Scientist: The target is a histidine kinase from Cyanophyceae, possibly just one domain of it: MIKSDRYHKVVDKRQPKMELEKIKERITLITSKRESLLRLLEQPDLGTLRIDVNQALEELDDLIDEFKRTFPE

The starting nanobody, numbered sequentially like the target, is: QVQLQQSGGGLVQAGGSLRLSCAASGRTSSILLVGWFRQAPGKEREFVGGIFWSRGTTTYADSVRGRFTISRDDAKATVYLQMNSLKPEDTAVYYCATVDLLTPPGRIDDYDIWGQGTQVTVSS

A model of the two together, with the target as the first chain:
Amino acid sequence: MIKSDRYHKVVDKRQPKMELEKIKERITLITSKRESLLRLLEQPDLGTLRIDVNQALEELDDLIDEFKRTFPE
Amino acid sequence: QVQLQQSGGGLVQAGGSLRLSCAASGRTSSILLVGWFRQAPGKEREFVGGIFWSRGTTTYADSVRGRFTISRDDAKATVYLQMNSLKPEDTAVYYCATVDLLTPPGRIDDYDIWGQGTQVTVSS
């Protein structure tokens, strides 16, 4: 899977060193959104979007893991 | 914040066509996908189809597949629902809704932001 930079800008775009508190807040939102995407995958009508949603989940998991490695607390 | 403004609905004869618009504004870079829903009187809201924002991949409910087409205009941050070969059974209020990465989840739906709804009436 090609790692996407699309979602990194959600946590880094506004300034060269986004405040840690804002980064943590956005990671918390993304983590809760991950749960919503898992529920969305349970919808029978999702069809071909299921592939894209699964790819988004993988990219979000990579972003969350990168944050945890960078800021272990 | 993302906001959704709908336009397009109206009254049309069976067999006719309409195009609905769903214009997104605000922080649109965090939109993941857009879904179209409809609710007829006395019925539960049902999924019509959707589009994944970054790739443009679409899907459709069986009841509309082959008759409805979803498309996107990136420059305008707008999603369209082209409805062809309309039937009286398509009469409903149509809603667009987004899944947005930075909007907290709502209490009852996986879609975070909803348009105001637009009436489509198909006469026999």
């Amino acid at each position: 899977m090609i790692k996407s930079d699309r979602y990194h800008k959600v946590v880094d775009k506004r300034q060269p060193k986004m405040e840690l508190e804002k980064i943590k807040e956005r990671i918390t939102l993304i983590t809760s959104k991950r749960e919503s995407l898992l529920r969305l995958l349970e919808q029978p009508d999702l069809g071909t979007l299921r592939i894209d949603v699964n790819q988004a989940l993988e990219e979000l998991d990579d972003l969350i893991d990168e944050f945890k490695r960078t800021f272990p607390e | 914040q993302v906001q959704l403004q709908q336009s397009g609905g109206g009254l049309v004869q069976a067999g006719g066509s309409l195009r609905l618009s769903c214009a997104a504004s605000g922080r649109t870079s965090s939109i993941l996908l857009v879904g179209w829903f409809r609710q007829a009187p006395g019925k539960e809201r049902e999924f019509v189809g959707g589009i994944f924002w970054s790739r443009g991949t679409t899907t459709y409910a069986d009841s509309v597949r082959g008759r409805f087409t979803i498309s996107r205009d990136d420059a305008k941050a707008t999603v369209y629902l082209q409805m062809n070969s309309l039937k009286p059974e398509d009469t409903a209020v149509y809603y667009c809704a987004t899944v947005d990465l930075l909007t907290p989840p709502g209490r009852i739906d996986d879609y975070d932001i909803w348009g105001q709804g637009t009436q489509v009436t198909v006469s026999s």

Colleague: All structures and binding effects here are computed rather than measured, so they may be mistaken.

Scientist: The first mutant is R55N, in CDR2, where the binder's Arg55 forms a salt bridge with the target's Asp52. What happens?

Colleague: Computed binding goes up, and R55N is carried forward. Asn55 hydrogen-bonds to Asp52, while the binder's Thr57 stops doing so. The binder also gains hydrogen bonds from Ser54 to the target's Arg6 and from Asp110 to the target's Gln43. A short, neutral side chain may satisfy Asp52 without bringing a positive charge near Arg6.

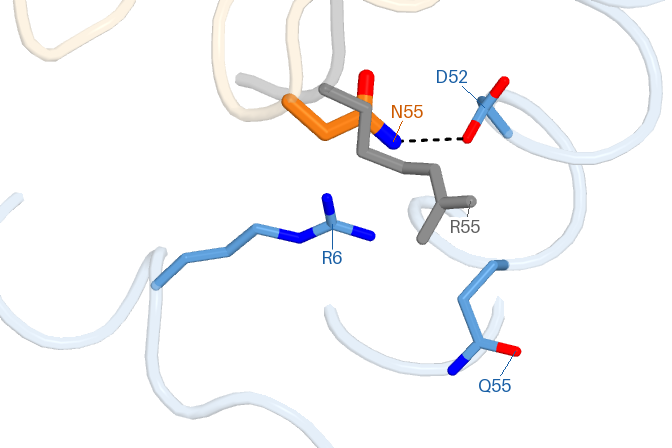
R55N with the target's Arg6, Asp52 and Gln55; in close-ups the old side chain is gray, the new one orange and the target's residues blue. Here and below, any dashes link polar atoms that lie close in one sampled model; the discussion ignores those that don't recur across predictions.

Scientist: What about F52Y? The binder's Phe52, also in CDR2, rests against the target's Asp52 and Val53.

Colleague: That is expected to hurt, so Phe52 stays. Tyrosine still meets Asp52 and hydrogen-bonds to the target's Tyr7, but loses Val53. Accommodating the hydroxyl may pull the ring off that nonpolar contact.

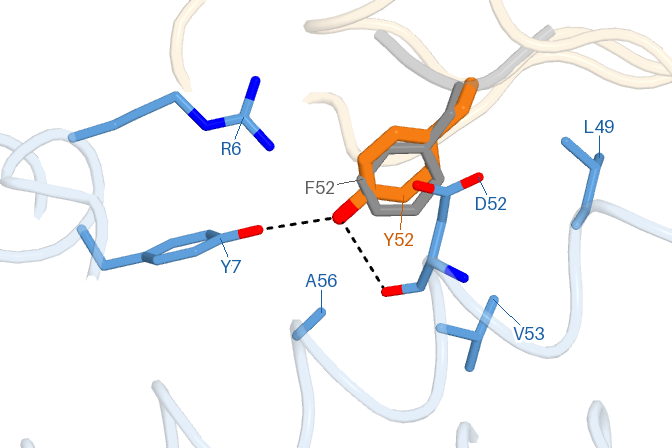
F52Y with the target's Arg6, Tyr7, Leu49, Asp52, Val53 and Ala56.

Scientist: Next are T103V and D109G together, in CDR3. The binder's Thr103 hydrogen-bonds through its backbone to the target's Lys33, and its Asp109 has no lasting contact.

Colleague: Computed binding is about level, and neither is kept. Val103 preserves the backbone bond, Gly109 makes one to the target's Ser36, and the binder's Ile108 settles against the target's Arg39. However, the binder's Asp110 and Tyr111 leave the target's Leu40, and the Gln43 bond goes. Gains and losses may cancel.

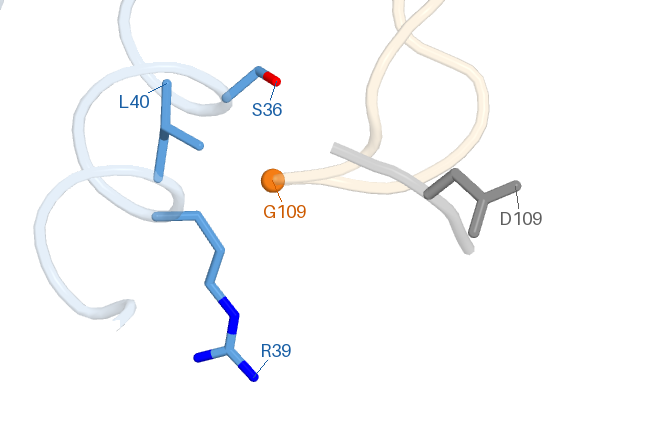
D109G with the target's Ser36, Arg39 and Leu40, the old binder laid onto the new pose.

Scientist: In CDR1, the binder's Arg27 sits near another positive charge, the target's Arg26. What does R27Y do?

Colleague: No real change is predicted, and Arg27 stays. Tyrosine removes the like-charge pairing but only grazes the target's Lys9 and Val10. The repulsion probably costs little, perhaps because water screens it.

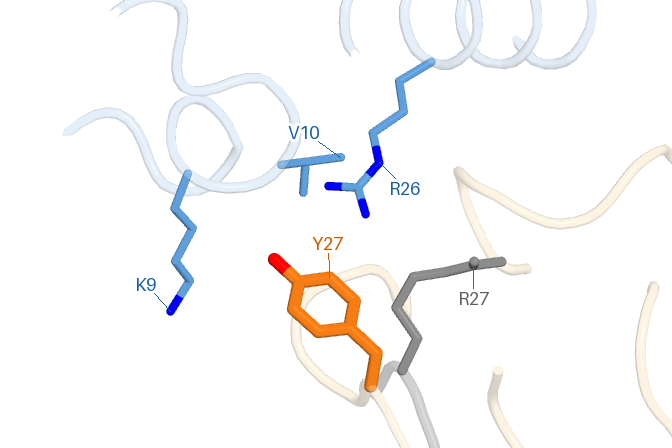
R27Y with the target's Lys9, Val10 and Arg26.

Scientist: And L101G? The binder's Leu101, in CDR3, lies against the target's Tyr7 and Leu60.

Colleague: It is a large predicted loss and is dropped. The mutant has no reliable placement on the target, so its contacts are unknown. Glycine removes a hydrophobic side chain and makes the loop more flexible, and either could matter.

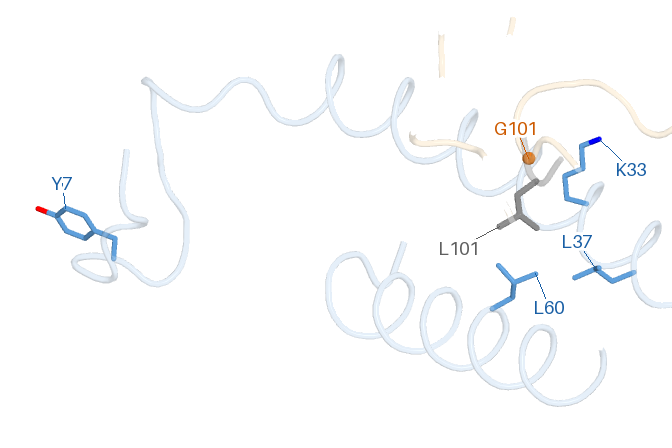
L101G with the target's Tyr7, Lys33, Leu37 and Leu60.

Scientist: F52K returns to the binder's Phe52, with its ring against the target's Asp52 and Val53. How does lysine fare?

Colleague: Computed binding goes down sharply, so it is not kept. Lys52 forms a salt bridge with Asp52, but loses Val53, and the binder shifts. Its Leu32 trades the target's Leu37 for Val53 and Ala56, its Leu33 meets the target's Leu49, and the hydrogen bonds from its Ser54 and Asn55 disappear. The salt bridge apparently cannot pay for placing a charge beside a nonpolar patch.

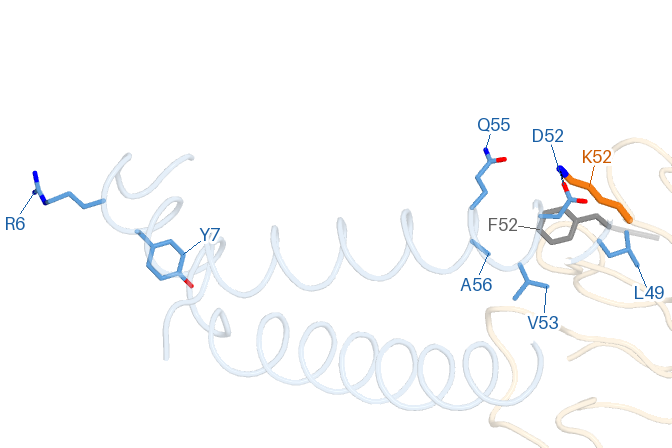
F52K with the target's Arg6, Tyr7, Leu49, Asp52, Val53, Gln55 and Ala56.

Scientist: Then comes L32R, in CDR1. The binder's Leu32 touches the target's Tyr7 and Leu37.

Colleague: This replacement is expected to hurt badly, and Leu32 stays. No dependable binding arrangement emerges. Arginine is long and charged, so it probably fits poorly where leucine covers a hydrophobic surface.

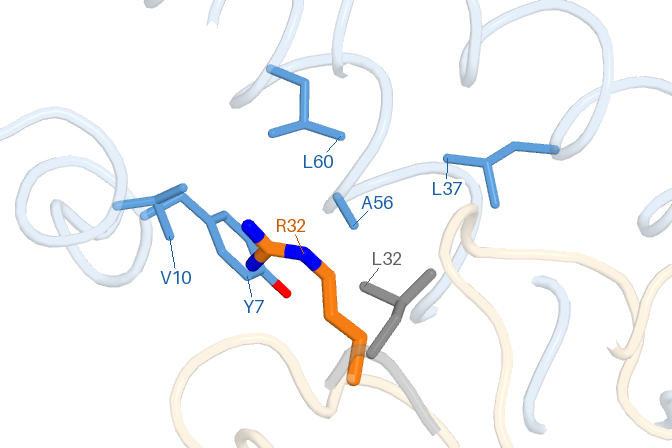
L32R, laid onto the earlier design's pose, with the target's Tyr7, Val10, Leu37, Ala56 and Leu60.

Scientist: What of D110P, in CDR3? The binder's Asp110 has a salt bridge to the target's Arg39, a hydrogen bond to Gln43 and contact with Leu40.

Colleague: It is a predicted gain, and joins R55N in the best design so far. Pro110 keeps only Leu40, but other binder residues step in: Val99 also meets Leu40, Ile108 bonds to Arg39 through its backbone, and Tyr111 hydrogen-bonds to Gln43. Proline may hold the loop in a favorable shape while offering Leu40 a nonpolar partner.

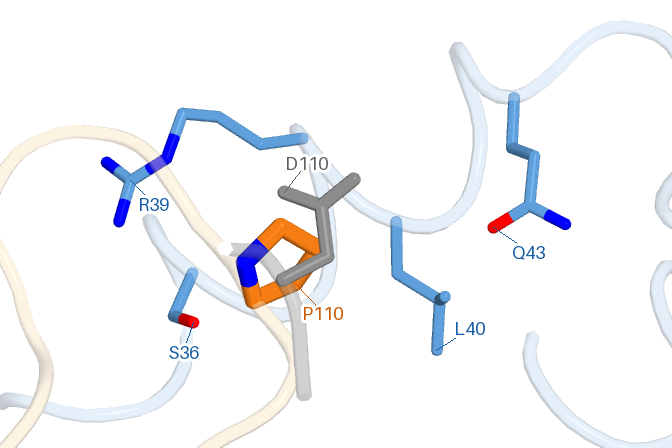
D110P with the target's Ser36, Arg39, Leu40 and Gln43.

Scientist: The binder's Leu33, in CDR1, only brushes the target's Leu40 and Val53. What happens with L33F?

Colleague: Computed binding goes down a long way, and Leu33 stays. Phe33 reaches the target's Leu46 and Leu49, but the binder loses Val99's contact with Leu40 and Thr58's backbone bond to the target's Thr48. The larger ring may wedge the surfaces apart, so light contact need not mean spare room.

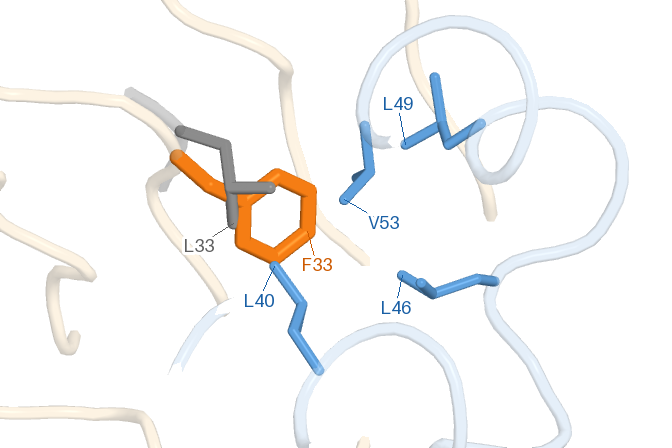
L33F with the target's Leu40, Leu46, Leu49 and Val53.

Scientist: How about G106H? The binder's Gly106, in CDR3, makes a backbone hydrogen bond to the target's Arg39.

Colleague: Predicted binding is essentially unchanged, so Gly106 remains. Histidine makes the same backbone bond and adds no contact, which suggests its side chain points away from the target.

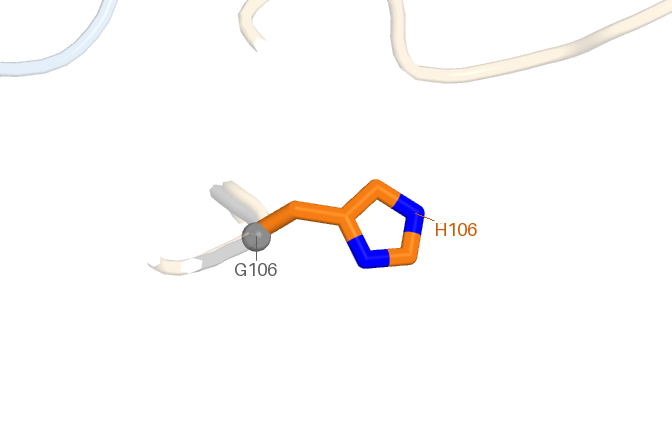
G106H, with no target residue close enough to be drawn.

Scientist: Back in CDR2, T57Y replaces the binder's Thr57, which sits against the target's Leu49.

Colleague: That is a predicted loss, and it is set aside. Tyr57 only skims Leu49 and Asp52 on the target, and the neighboring Thr58 loses its backbone bond to the target's Thr48. The ring may be too bulky for this stretch to lie close.

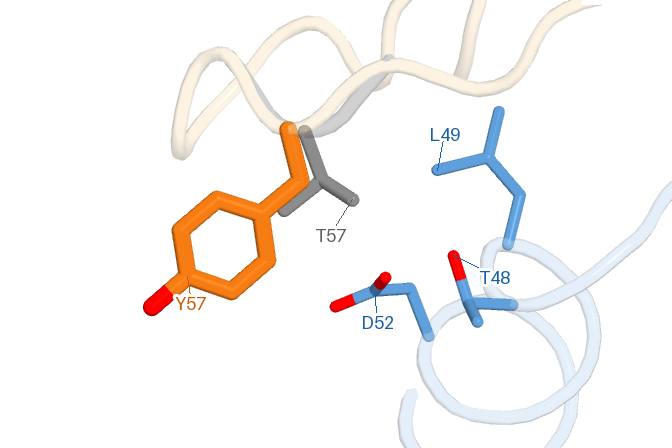
T57Y with the target's Thr48, Leu49 and Asp52.

Scientist: Now F52G with T103I. The binder's Phe52 touches the target's Asp52 and Val53, and the backbone of its Thr103 bonds to the target's Lys33.

Colleague: The pair is expected to help, and both enter the best design so far. Gly52 has only faint contact with Leu49 and Asp52, while Ile103 keeps the backbone bond. The binder's Leu32 leaves the target's Tyr7 for Asp52, Val53 and Ala56. The binder's Ser54 loses its bond to Arg6, and its Arg27 is no longer near Arg26. Removing the ring may let Leu32 take over that patch without the polar group that tyrosine or lysine brings. Neither replacement appears alone, though, so the credit cannot be divided.

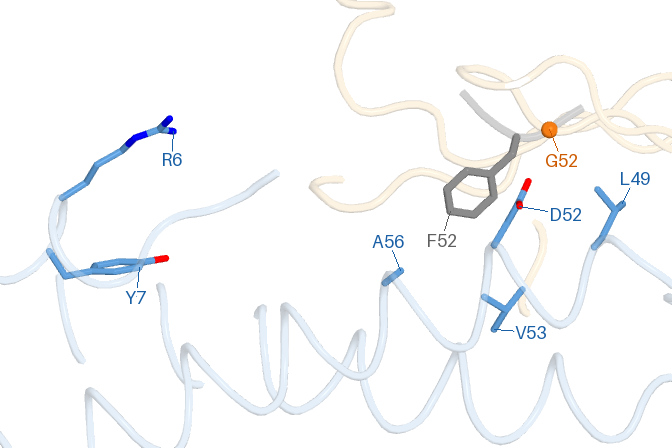
F52G with the target's Arg6, Tyr7, Leu49, Asp52, Val53 and Ala56.

Scientist: G50S and T57H come together in CDR2. The binder's Gly50 is just within reach of the target's Leu49, and its Thr57 now rests on the target's Thr48.

Colleague: The predicted loss is large, and both are dropped. The binder moves, with Ser50 and the His57 backbone hydrogen-bonding to the target's Gln55, and His57 also to Glu58. Meanwhile the binder's Leu33 and Thr59 leave Leu49, and Thr58's bond to Thr48 breaks. The new polar contacts seem a poor trade, although either replacement could be responsible.

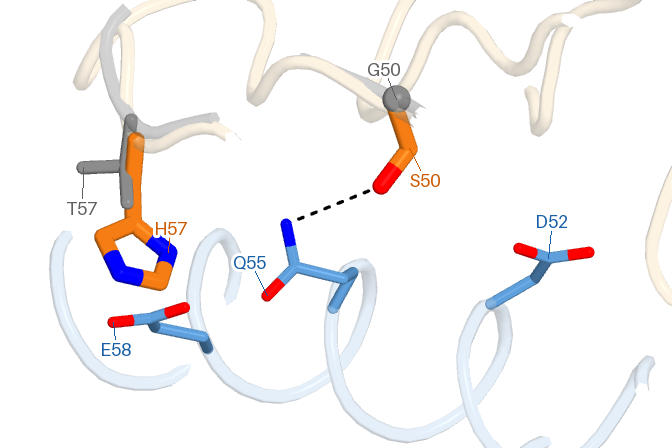
T57H and G50S with the target's Asp52, Gln55 and Glu58, the old binder laid onto the new pose.

Scientist: With the binder's Leu32 now against the target's Asp52, Val53 and Ala56, what does L32Q do?

Colleague: Computed binding goes down steeply, so leucine stays. Gln32 retains only Ala56, though the binder's Leu101 gains contact with the target's Leu60. Glutamine is uncharged and near leucine in size, so together with the arginine result this suggests the position needs a nonpolar side chain.

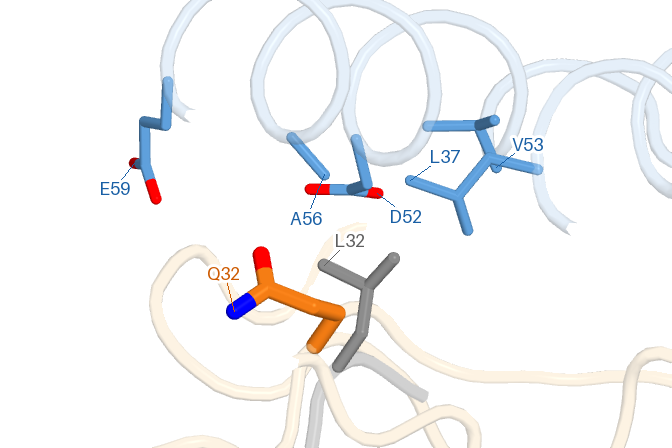
L32Q with the target's Leu37, Asp52, Val53, Ala56 and Glu59.

Scientist: And P105I? In CDR3, the binder's Pro105 nestles against the target's Ser32, Lys33 and Ser36.

Colleague: It is expected to hurt and is not kept. Ile105 makes only glancing contact with Lys33 and Ser36. Proline's compact ring probably fits this helix surface and shapes the loop in a way isoleucine cannot.

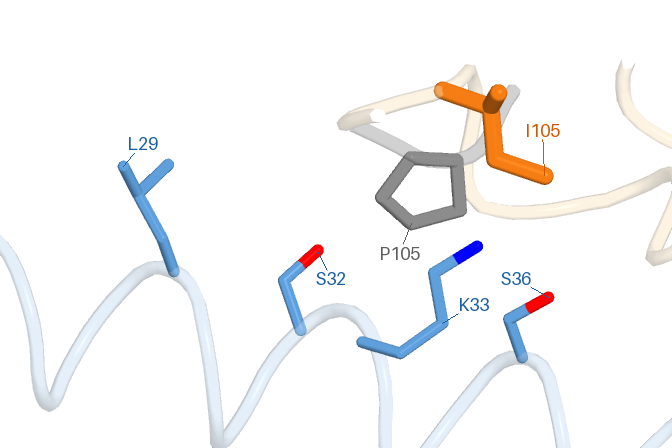
P105I with the target's Leu29, Ser32, Lys33 and Ser36.

Scientist: What about T58E, in CDR2? The backbone of the binder's Thr58 hydrogen-bonds to the target's Thr48.

Colleague: Computed binding holds roughly steady, and Thr58 stays. Glu58 keeps the backbone bond, and its charged side chain finds no partner, so the main chain seems to be what counts.

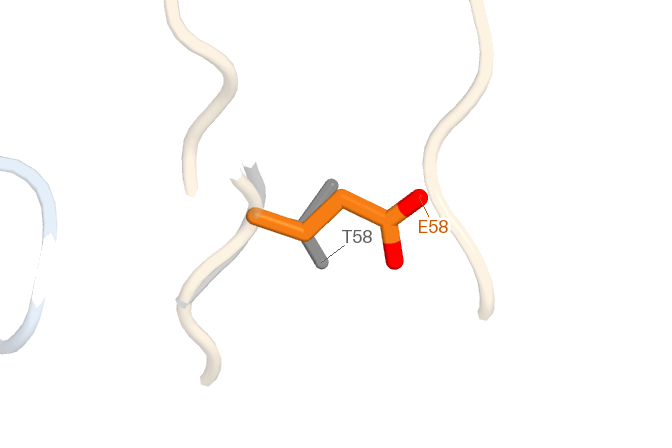
T58E, with no target residue near enough to be drawn.

Scientist: Which design is best overall?

Colleague: The one carrying R55N, D110P, F52G and T103I. It shows a large predicted gain over the start, and its interface is modelled with confidence. Its sequence is: QVQLQQSGGGLVQAGGSLRLSCAASGRTSSILLVGWFRQAPGKEREFVGGIGWSNGTTTYADSVRGRFTISRDDAKATVYLQMNSLKPEDTAVYYCATVDLLIPPGRIDPYDIWGQGTQVTVSS

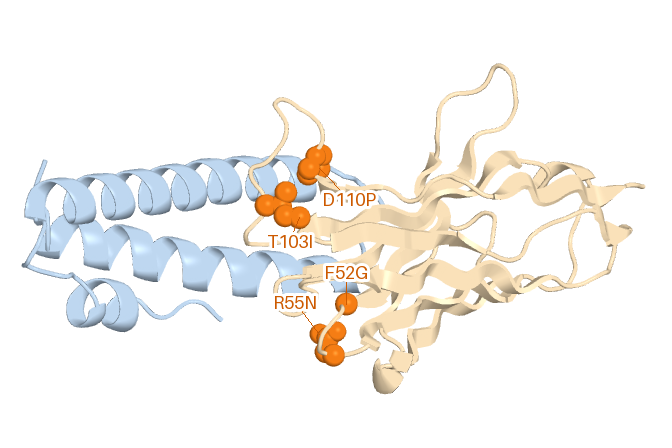
The whole final complex, with the target pale blue, the binder pale orange and the side chains that differ from the start as orange spheres.

Scientist: So what does this target want from a binder?

Colleague: The predictions favor nonpolar cover for its hydrophobic patches. That means the binder's Leu32 against the target's Val53 and Ala56, Leu33 and Thr59 against Leu49, and Val99, Pro110 and Tyr111 around Leu40. They also favor keeping the binder's Pro105 and Leu101, although the latter ends up against the target's Met1, so its exact partner is less certain.

The modelled polar contacts come largely from the binder's backbone: Thr58 to the target's Thr48, Asp100 and Ile103 to Lys33, and residues 106 to 108 to Arg39. Side chains seem to matter little at binder positions 58 and 106. The binder's Asp112 keeps a salt bridge to Lys33, but neutral Asn55 and Pro110 are favored over their salt-bridging predecessors. Glycine at binder position 52 is supported only alongside Ile103.

On the binder, the predictions argue against polar or charged side chains at 32, tyrosine or lysine at 52, and bulky rings at 33 or 57. A new hydrogen bond or salt bridge is not expected to help when it costs close nonpolar packing.